A phenylalanine at the very end of the chain was the most distinctive residue of this site, on a methylenetetrahydrofolate reductase (NAD(P)H) from an unclassified Elusimicrobiota bacterium. It closed a loop lying next to a helical patch built around a proline and a tyrosine. The target sequence, possibly just one domain of the enzyme, was: MTVMEGQTLCPGVTEVRRITPTLFGVRVTHLLASKLKKLSELHRVNAKSDLFCFEVNPPDKSTEGALKRFKEIVVKAGLGPYFGIGTFPEF

The starting design was a helical minibinder of 88 residues: PSKREFKRLWREFLRNLERRMEELIREFGVESEFEKREVKRIARNLAHMAVMKRLGRPGIYRMSEREMRRFLRNLLEEVAKEIKELLQ

This is the structural model for those sequences.
């Protein structure tokens, strides 16, 4: 596992890992895996996996860059609230 | 409503939402304490973002208290539906 101490992950994400120099994976909680299965940018290692893989382009080839890319993908898909992405200011 | 009135209504809404989530948790047999917390967190996030996206602060303060209670009641049902779909 490539989870660094002190690294901030978003809710629903349990791991961010490098698989190859350009391919990264994000592991999510079981509850949220079904929300990701239709996203064309994300690929499962197998049909039961909670690890979703995607390419990360230079210059962001790092676990931090991969998490950023994942957040962009889920926000674009309208799934931000499920993963706690975005600001939730007091009203 | 005023800022104080809305805070009171929002606090009441959050209590109602939590009770509704506990009902759904029982209905779908969610046993994991982690998953129970996740259901409640997601519900709160969905509700919070719905208020900000649909109304924003200006929209909140333009509504009467009666209008806001109706909005929040409807929002509770919408969020409950989303959570039911998530748990199925």
């Amino acid at each position: 596992m490539t989870v660094m101490e002190g690294q901030t992950l978003c809710p629903g994400v349990t791991e961010v890992r490098r698989i190859t120099p350009t391919l990264f994976g994000v592991r999510v909680t079981h509850l949220l895996a079904s929300k990701l299965k239709k996203l064309s940018e994300l690929h499962r290692v197998n049909a039961k996996s909670d690890l979703f893989c995607f390419e990360v382009n230079p210059p962001d080839k790092s676990t931090e860059g991969a998490l950023k890319r994942f957040k962009e993908i889920v926000v674009k898909a309208g799934l931000g609230p499920y993963f706690g992405i975005g600001t939730f200011p007091e009203f | 409503p005023s800022k104080r009135e809305f805070k009171r209504l929002w606090r009441e809404f959050l209590r109602n939402l939590e009770r509704r989530m506990e009902e759904l948790i029982r209905e779908f047999g969610v046993e994991s304490e982690f998953e129970k917390r996740e259901v409640k967190r997601i519900a709160r996030n969905l509700a919070h973002m719905a208020v900000m996206k649909r109304l924003g602060r200006p929209g909140i303060y333009r509504m009467s208290e009666r209008e806001m209670r109706r909005f929040l009641r409807n929002l509770l049902e919408e969020v409950a539906k989303e959570i039911k779909e998530l748990l199925q």

All the structures and outcomes described here were computational predictions, not laboratory measurements.

That terminal residue, the target's F91, was surrounded by the binder's F6 and W10 from helix 1, H48, V51 and M52 from helix 2, and R57 and I60 from helix 3. Helix 2 also ran across the target's P81 and Y82, touching them through I42, N45, L46 and M49, while its R41 and N45 hydrogen-bonded to the backbone of Y82 and P81, respectively. Helix 4 brought E82 and L86 up to the same patch. Each mutation was made in the binder, on the best design so far, which I call the current lead.

Compared with the starting design, the I42P variant ranked lower for predicted binding. I42 had rested against the target's Y82, and with proline there the binder could no longer be placed with confidence. Proline lacks the amide hydrogen that a helix needs, so it probably distorted helix 2 as well as giving up a hydrophobic contact.

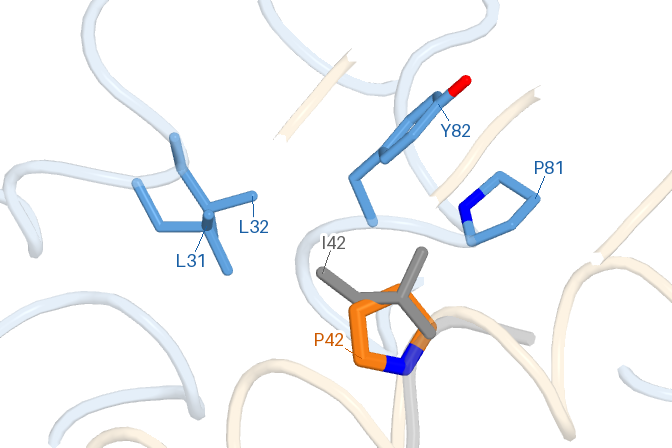
I42P near the target's L31, L32, P81 and Y82, with the old side chain in gray, the new one in orange and target residues in blue. Each close-up shows one of several predicted models, with close polar atoms joined by dashes; the description keeps to bonds found in a majority of the models.

Introducing L86Q was predicted to lower binding. The leucine, on helix 4, had nestled among the target's L31, K35 and Y82, whereas the variant had no reliable docked position. A polar amide was presumably a poor partner for a leucine, an aromatic ring and the aliphatic stem of a lysine.

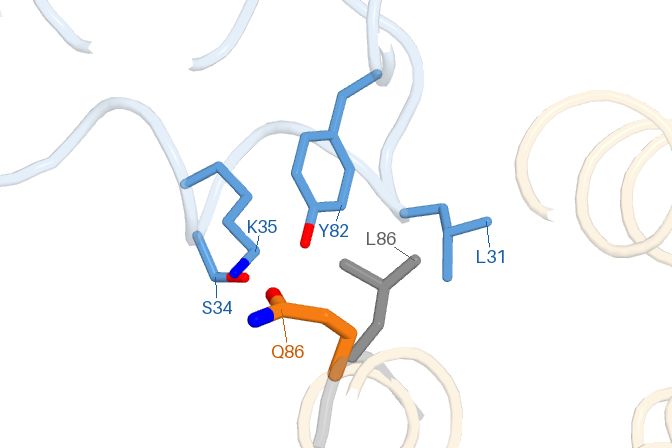
L86Q, laid onto the earlier design's pose, with the target's L31, S34, K35 and Y82.

Following M49L, modelled binding was reduced. The methionine on helix 2 had spanned the target's P81 and F88, while leucine reached only P81. The lost contact was a tempting explanation, but one substitution could not separate it from the effect of a shorter, branched side chain.

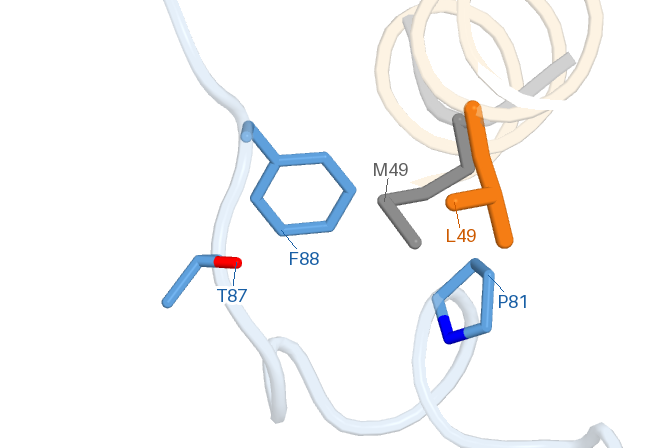
M49L beside the target's P81, T87 and F88.

With F6I, the binder's predicted hold was about the same, and the mutation was not kept. Isoleucine lay against the target's F91 as phenylalanine had, suggesting that this helix 1 position did not need a ring. Elsewhere, the binder's E82 gained a salt bridge to the target's K35, while its R57 lost both the contact with F91 and a hydrogen bond to the E90 backbone.

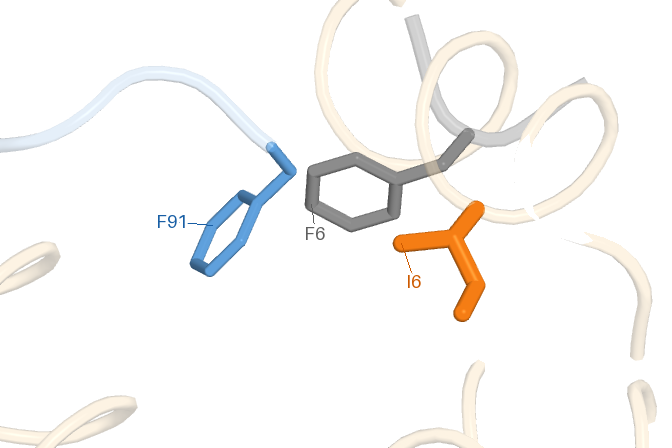
F6I next to the target's F91.

The pair L46F/M52W weakened predicted affinity. On helix 2, L46 had covered the target's P81 and Y82 and M52 had touched F91, but the double mutant could not be docked convincingly. Both replacements were bulkier and may have crowded the interface, although this variant could not apportion the blame.

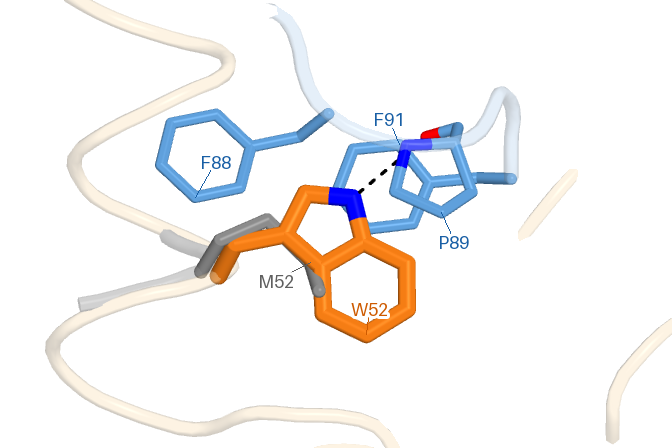
M52W with the target's F88, P89 and F91.

Once the binder acquired I42R/L86I, the complex was expected to be far less stable. Both original residues had touched the target's Y82, with L86 also reaching L31 and K35, and no trustworthy arrangement emerged without them. Arginine brought charge to a largely nonpolar patch, and isoleucine moved a branch closer to the backbone. Either could have spoiled the fit.

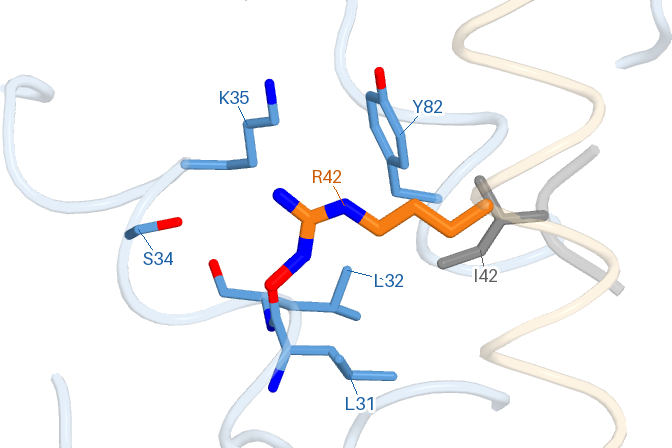
I42R among the target's L31, L32, S34, K35 and Y82.

Set against the current lead, still the starting design, I42L/L46F ranked far lower for predicted binding. These residues, a turn apart on helix 2, had shared the target's Y82, and the variant's placement was uncertain. Both positions stayed hydrophobic, so I inferred that shape mattered here as well as greasiness.

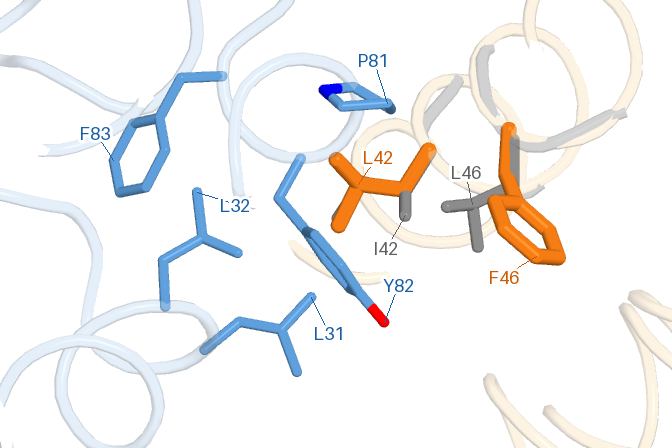
I42L/L46F, laid onto the earlier design's pose, with the target's L31, L32, P81, Y82 and F83.

Introducing R41K/L46H was predicted to lower binding sharply. R41 had leaned on the target's P11 and hydrogen-bonded to the Y82 backbone, and L46 had lain over P81 and Y82. Again there was no dependable pose. Lysine kept the charge but lacked arginine's reach and flat array of hydrogen-bond donors, while histidine put a polar ring on a nonpolar surface. Their separate costs remained unknown.

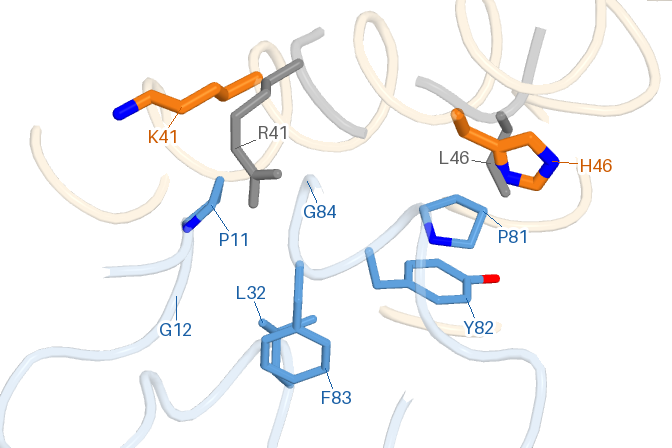
R41K/L46H with the target's P11, G12, L32, P81, Y82, F83 and G84.

Following M49E, computed binding was enhanced, and this variant became the current lead. Glutamate kept the contact with the target's P81 and gave up F88, while the binder's H48 gained packing against P89. Since leucine had also lost F88, that loss could hardly account for both outcomes. An unbranched stem with a water-friendly tip may have suited the position, but the contacts did not settle why.

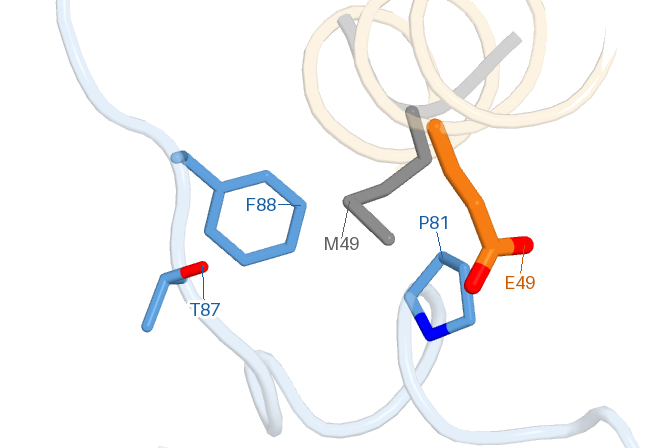
M49E beside the target's P81, T87 and F88.

With E82K added to the new lead, the modelled grip was essentially unchanged, so glutamate stayed. This helix 4 residue only grazed the target's Y82, both before and after. Tolerance of a full charge reversal suggested that the position contributed little.

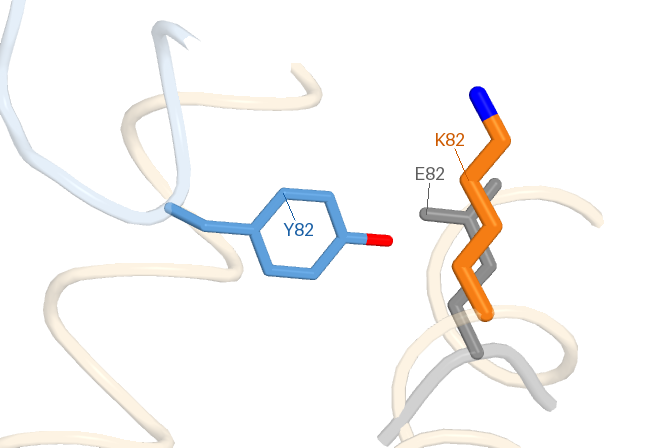
E82K near the target's Y82.

L46F, now made on its own, weakened predicted affinity. Leucine had touched both P81 and Y82 of the target, whereas phenylalanine retained only Y82. The rigid ring apparently fitted less well across the two residues, which made it a plausible contributor to the earlier double mutants' results.

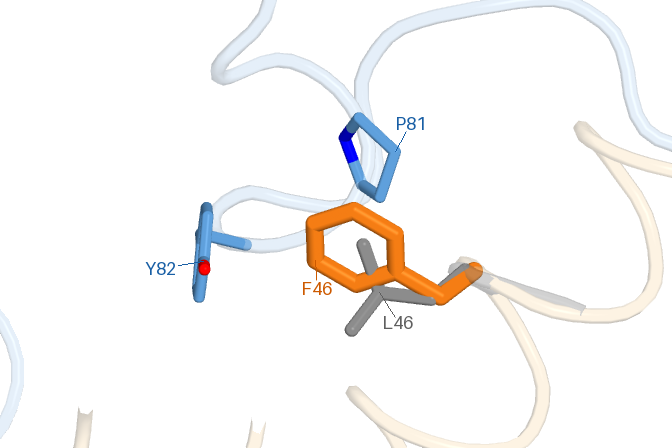
L46F against the target's P81 and Y82.

When the binder carried K3R, the complex was computed to be about as stable as before, and the mutation was dropped. Lysine, near the start of helix 1, had only brushed the target's F91, and arginine formed a hydrogen bond to that residue's backbone. Such a bond at the edge of an interface competes with water, which may be why it brought no clear gain.

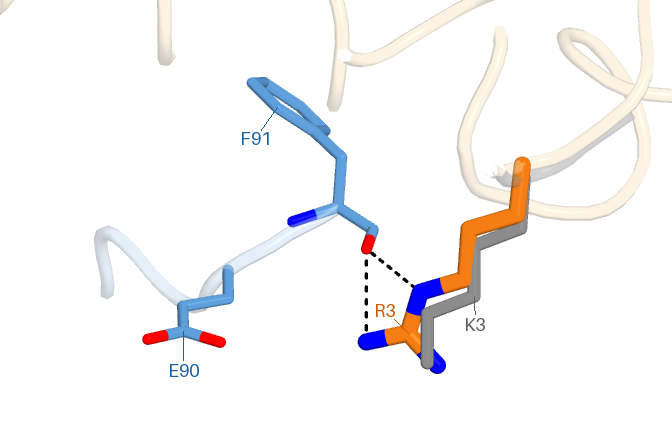
K3R with the target's E90 and F91.

Benchmarked against the current lead, R4K/F34E ranked higher for predicted binding and replaced it, carrying M49E along. Position 4, on helix 1, made no lasting contact with either side chain. F34, on helix 2, had touched the target's T29, which glutamate did not, and the binder's R57 lost its hydrogen bond to the E90 backbone. The contacts therefore did not explain the gain. Replacing a peripheral aromatic with a charge might have helped, but neither mutation was tested alone.

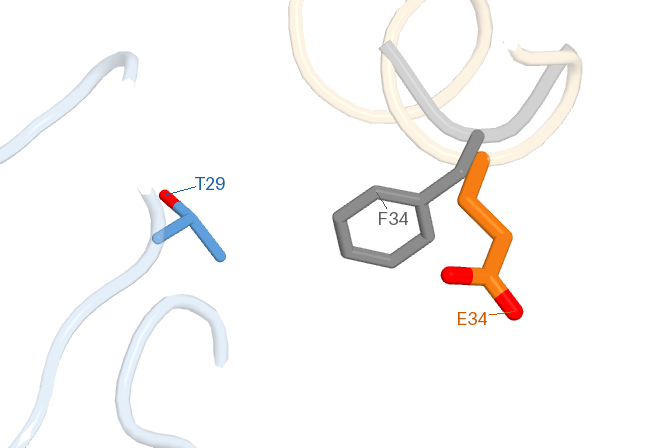
F34E near the target's T29.

Introducing L46F into this lead was predicted to lower binding greatly. Where leucine had sat firmly on the target's P81 and Y82, phenylalanine scarcely met either, and the binder's L86 came away from Y82 too. The binder's R57 recovered its bond to the E90 backbone, and its E82 gained a salt bridge to K35 and packing on Y82. Those additions evidently did not make up for what looked like a disturbed hydrophobic centre.

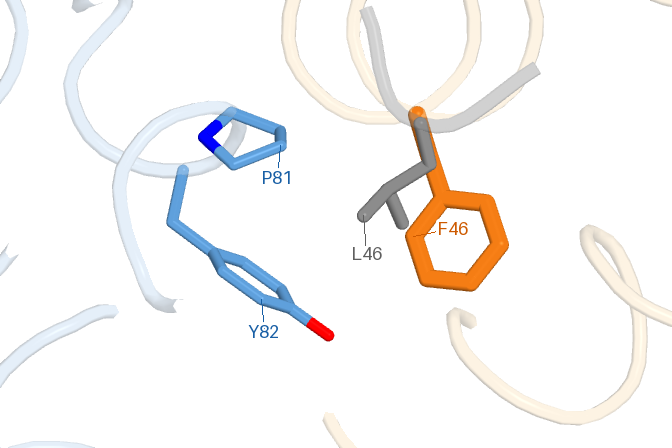
L46F with the target's P81 and Y82.

Following E38M, modelled binding was reduced. In the current lead, this helix 2 glutamate hydrogen-bonded to the target's T29 and lay against both T29 and L31. Methionine still touched T29 but exchanged L31 for L32 and lost the hydrogen bond. The threonine probably favoured a polar partner here.

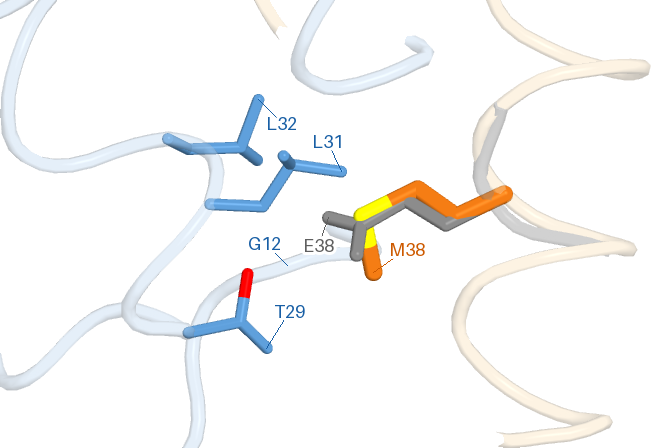
E38M with the target's G12, T29, L31 and L32.

With E82R, the predicted hold stayed much the same, and the lead was unchanged. The binder's glutamate had been hydrogen-bonded to the target's Y82 in this background, whereas arginine made only glancing contact. As with lysine, the position accepted the opposite charge, so that bond seemed dispensable.

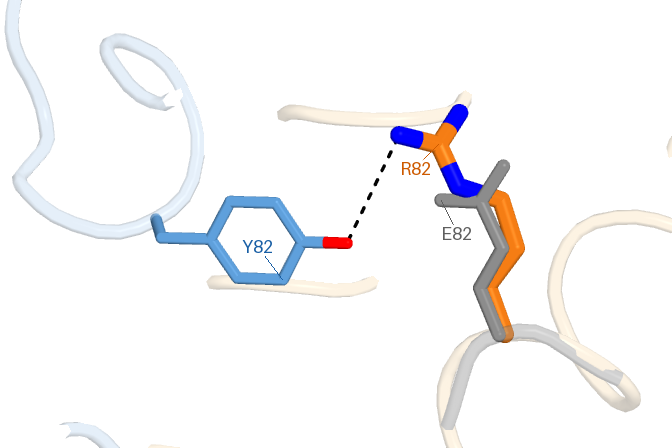
E82R near the target's Y82.

H48V improved predicted affinity and was kept. The histidine on helix 2 had contacted the target's F88, P89 and F91 and hydrogen-bonded to the P89 backbone. Valine gave up the bond but retained all three neighbours, and the binder's M52 now reached P89 as well. A compact nonpolar side chain probably let this hydrophobic loop settle more snugly, without the cost of burying a polar ring.

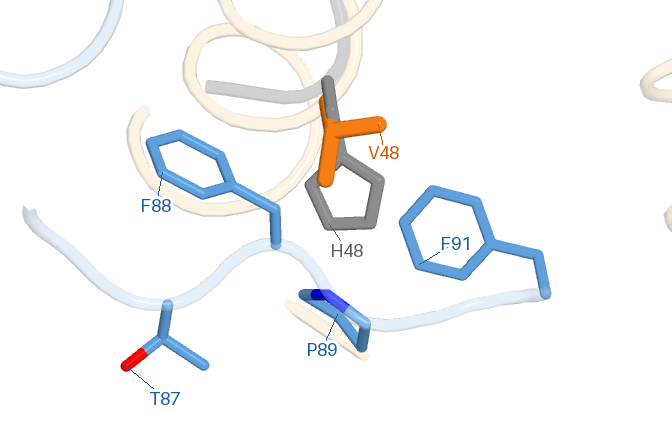
H48V with the target's T87, F88, P89 and F91.

The best design overall thus carried R4K/F34E/H48V/M49E. It ranked far above the starting design for predicted binding, and its interface was modelled with confidence. Its sequence was: PSKKEFKRLWREFLRNLERRMEELIREFGVESEEEKREVKRIARNLAVEAVMKRLGRPGIYRMSEREMRRFLRNLLEEVAKEIKELLQ

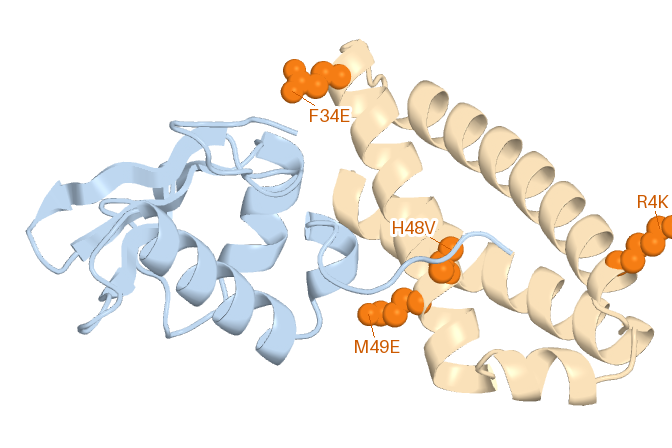
The whole final complex, with the target in pale blue, the binder in pale orange and side chains that differ from the start as orange spheres.

Taken together, the predictions favoured a binder that covered two hydrophobic patches. At the target's P81 and Y82, they favoured keeping the binder's I42, L46 and L86, with the last also reaching L31 and K35. The clearest thing to avoid was phenylalanine at 46, followed by proline at 42 and glutamine at 86. Around F88, P89 and F91, they favoured a small nonpolar residue, valine, at 48. The final model enclosed F91 further with the binder's F6, K7, W10, V51, M52 and I60, and isoleucine served about as well as phenylalanine at 6.

Among polar residues, the predictions favoured glutamate at 38, facing the target's T29, and glutamate over methionine or leucine at 49. The binder's R41 and N45 kept their hydrogen bonds to the target backbone and looked worth preserving, although R41 was changed only in a pair and N45 never. Lysine at 4 and glutamate at 34 were supported only in combination. Charge at binder position 82 and an extra hydrogen bond from position 3 made little predicted difference, and a close fit over the two patches appeared to count for more than added polar contacts at the rim.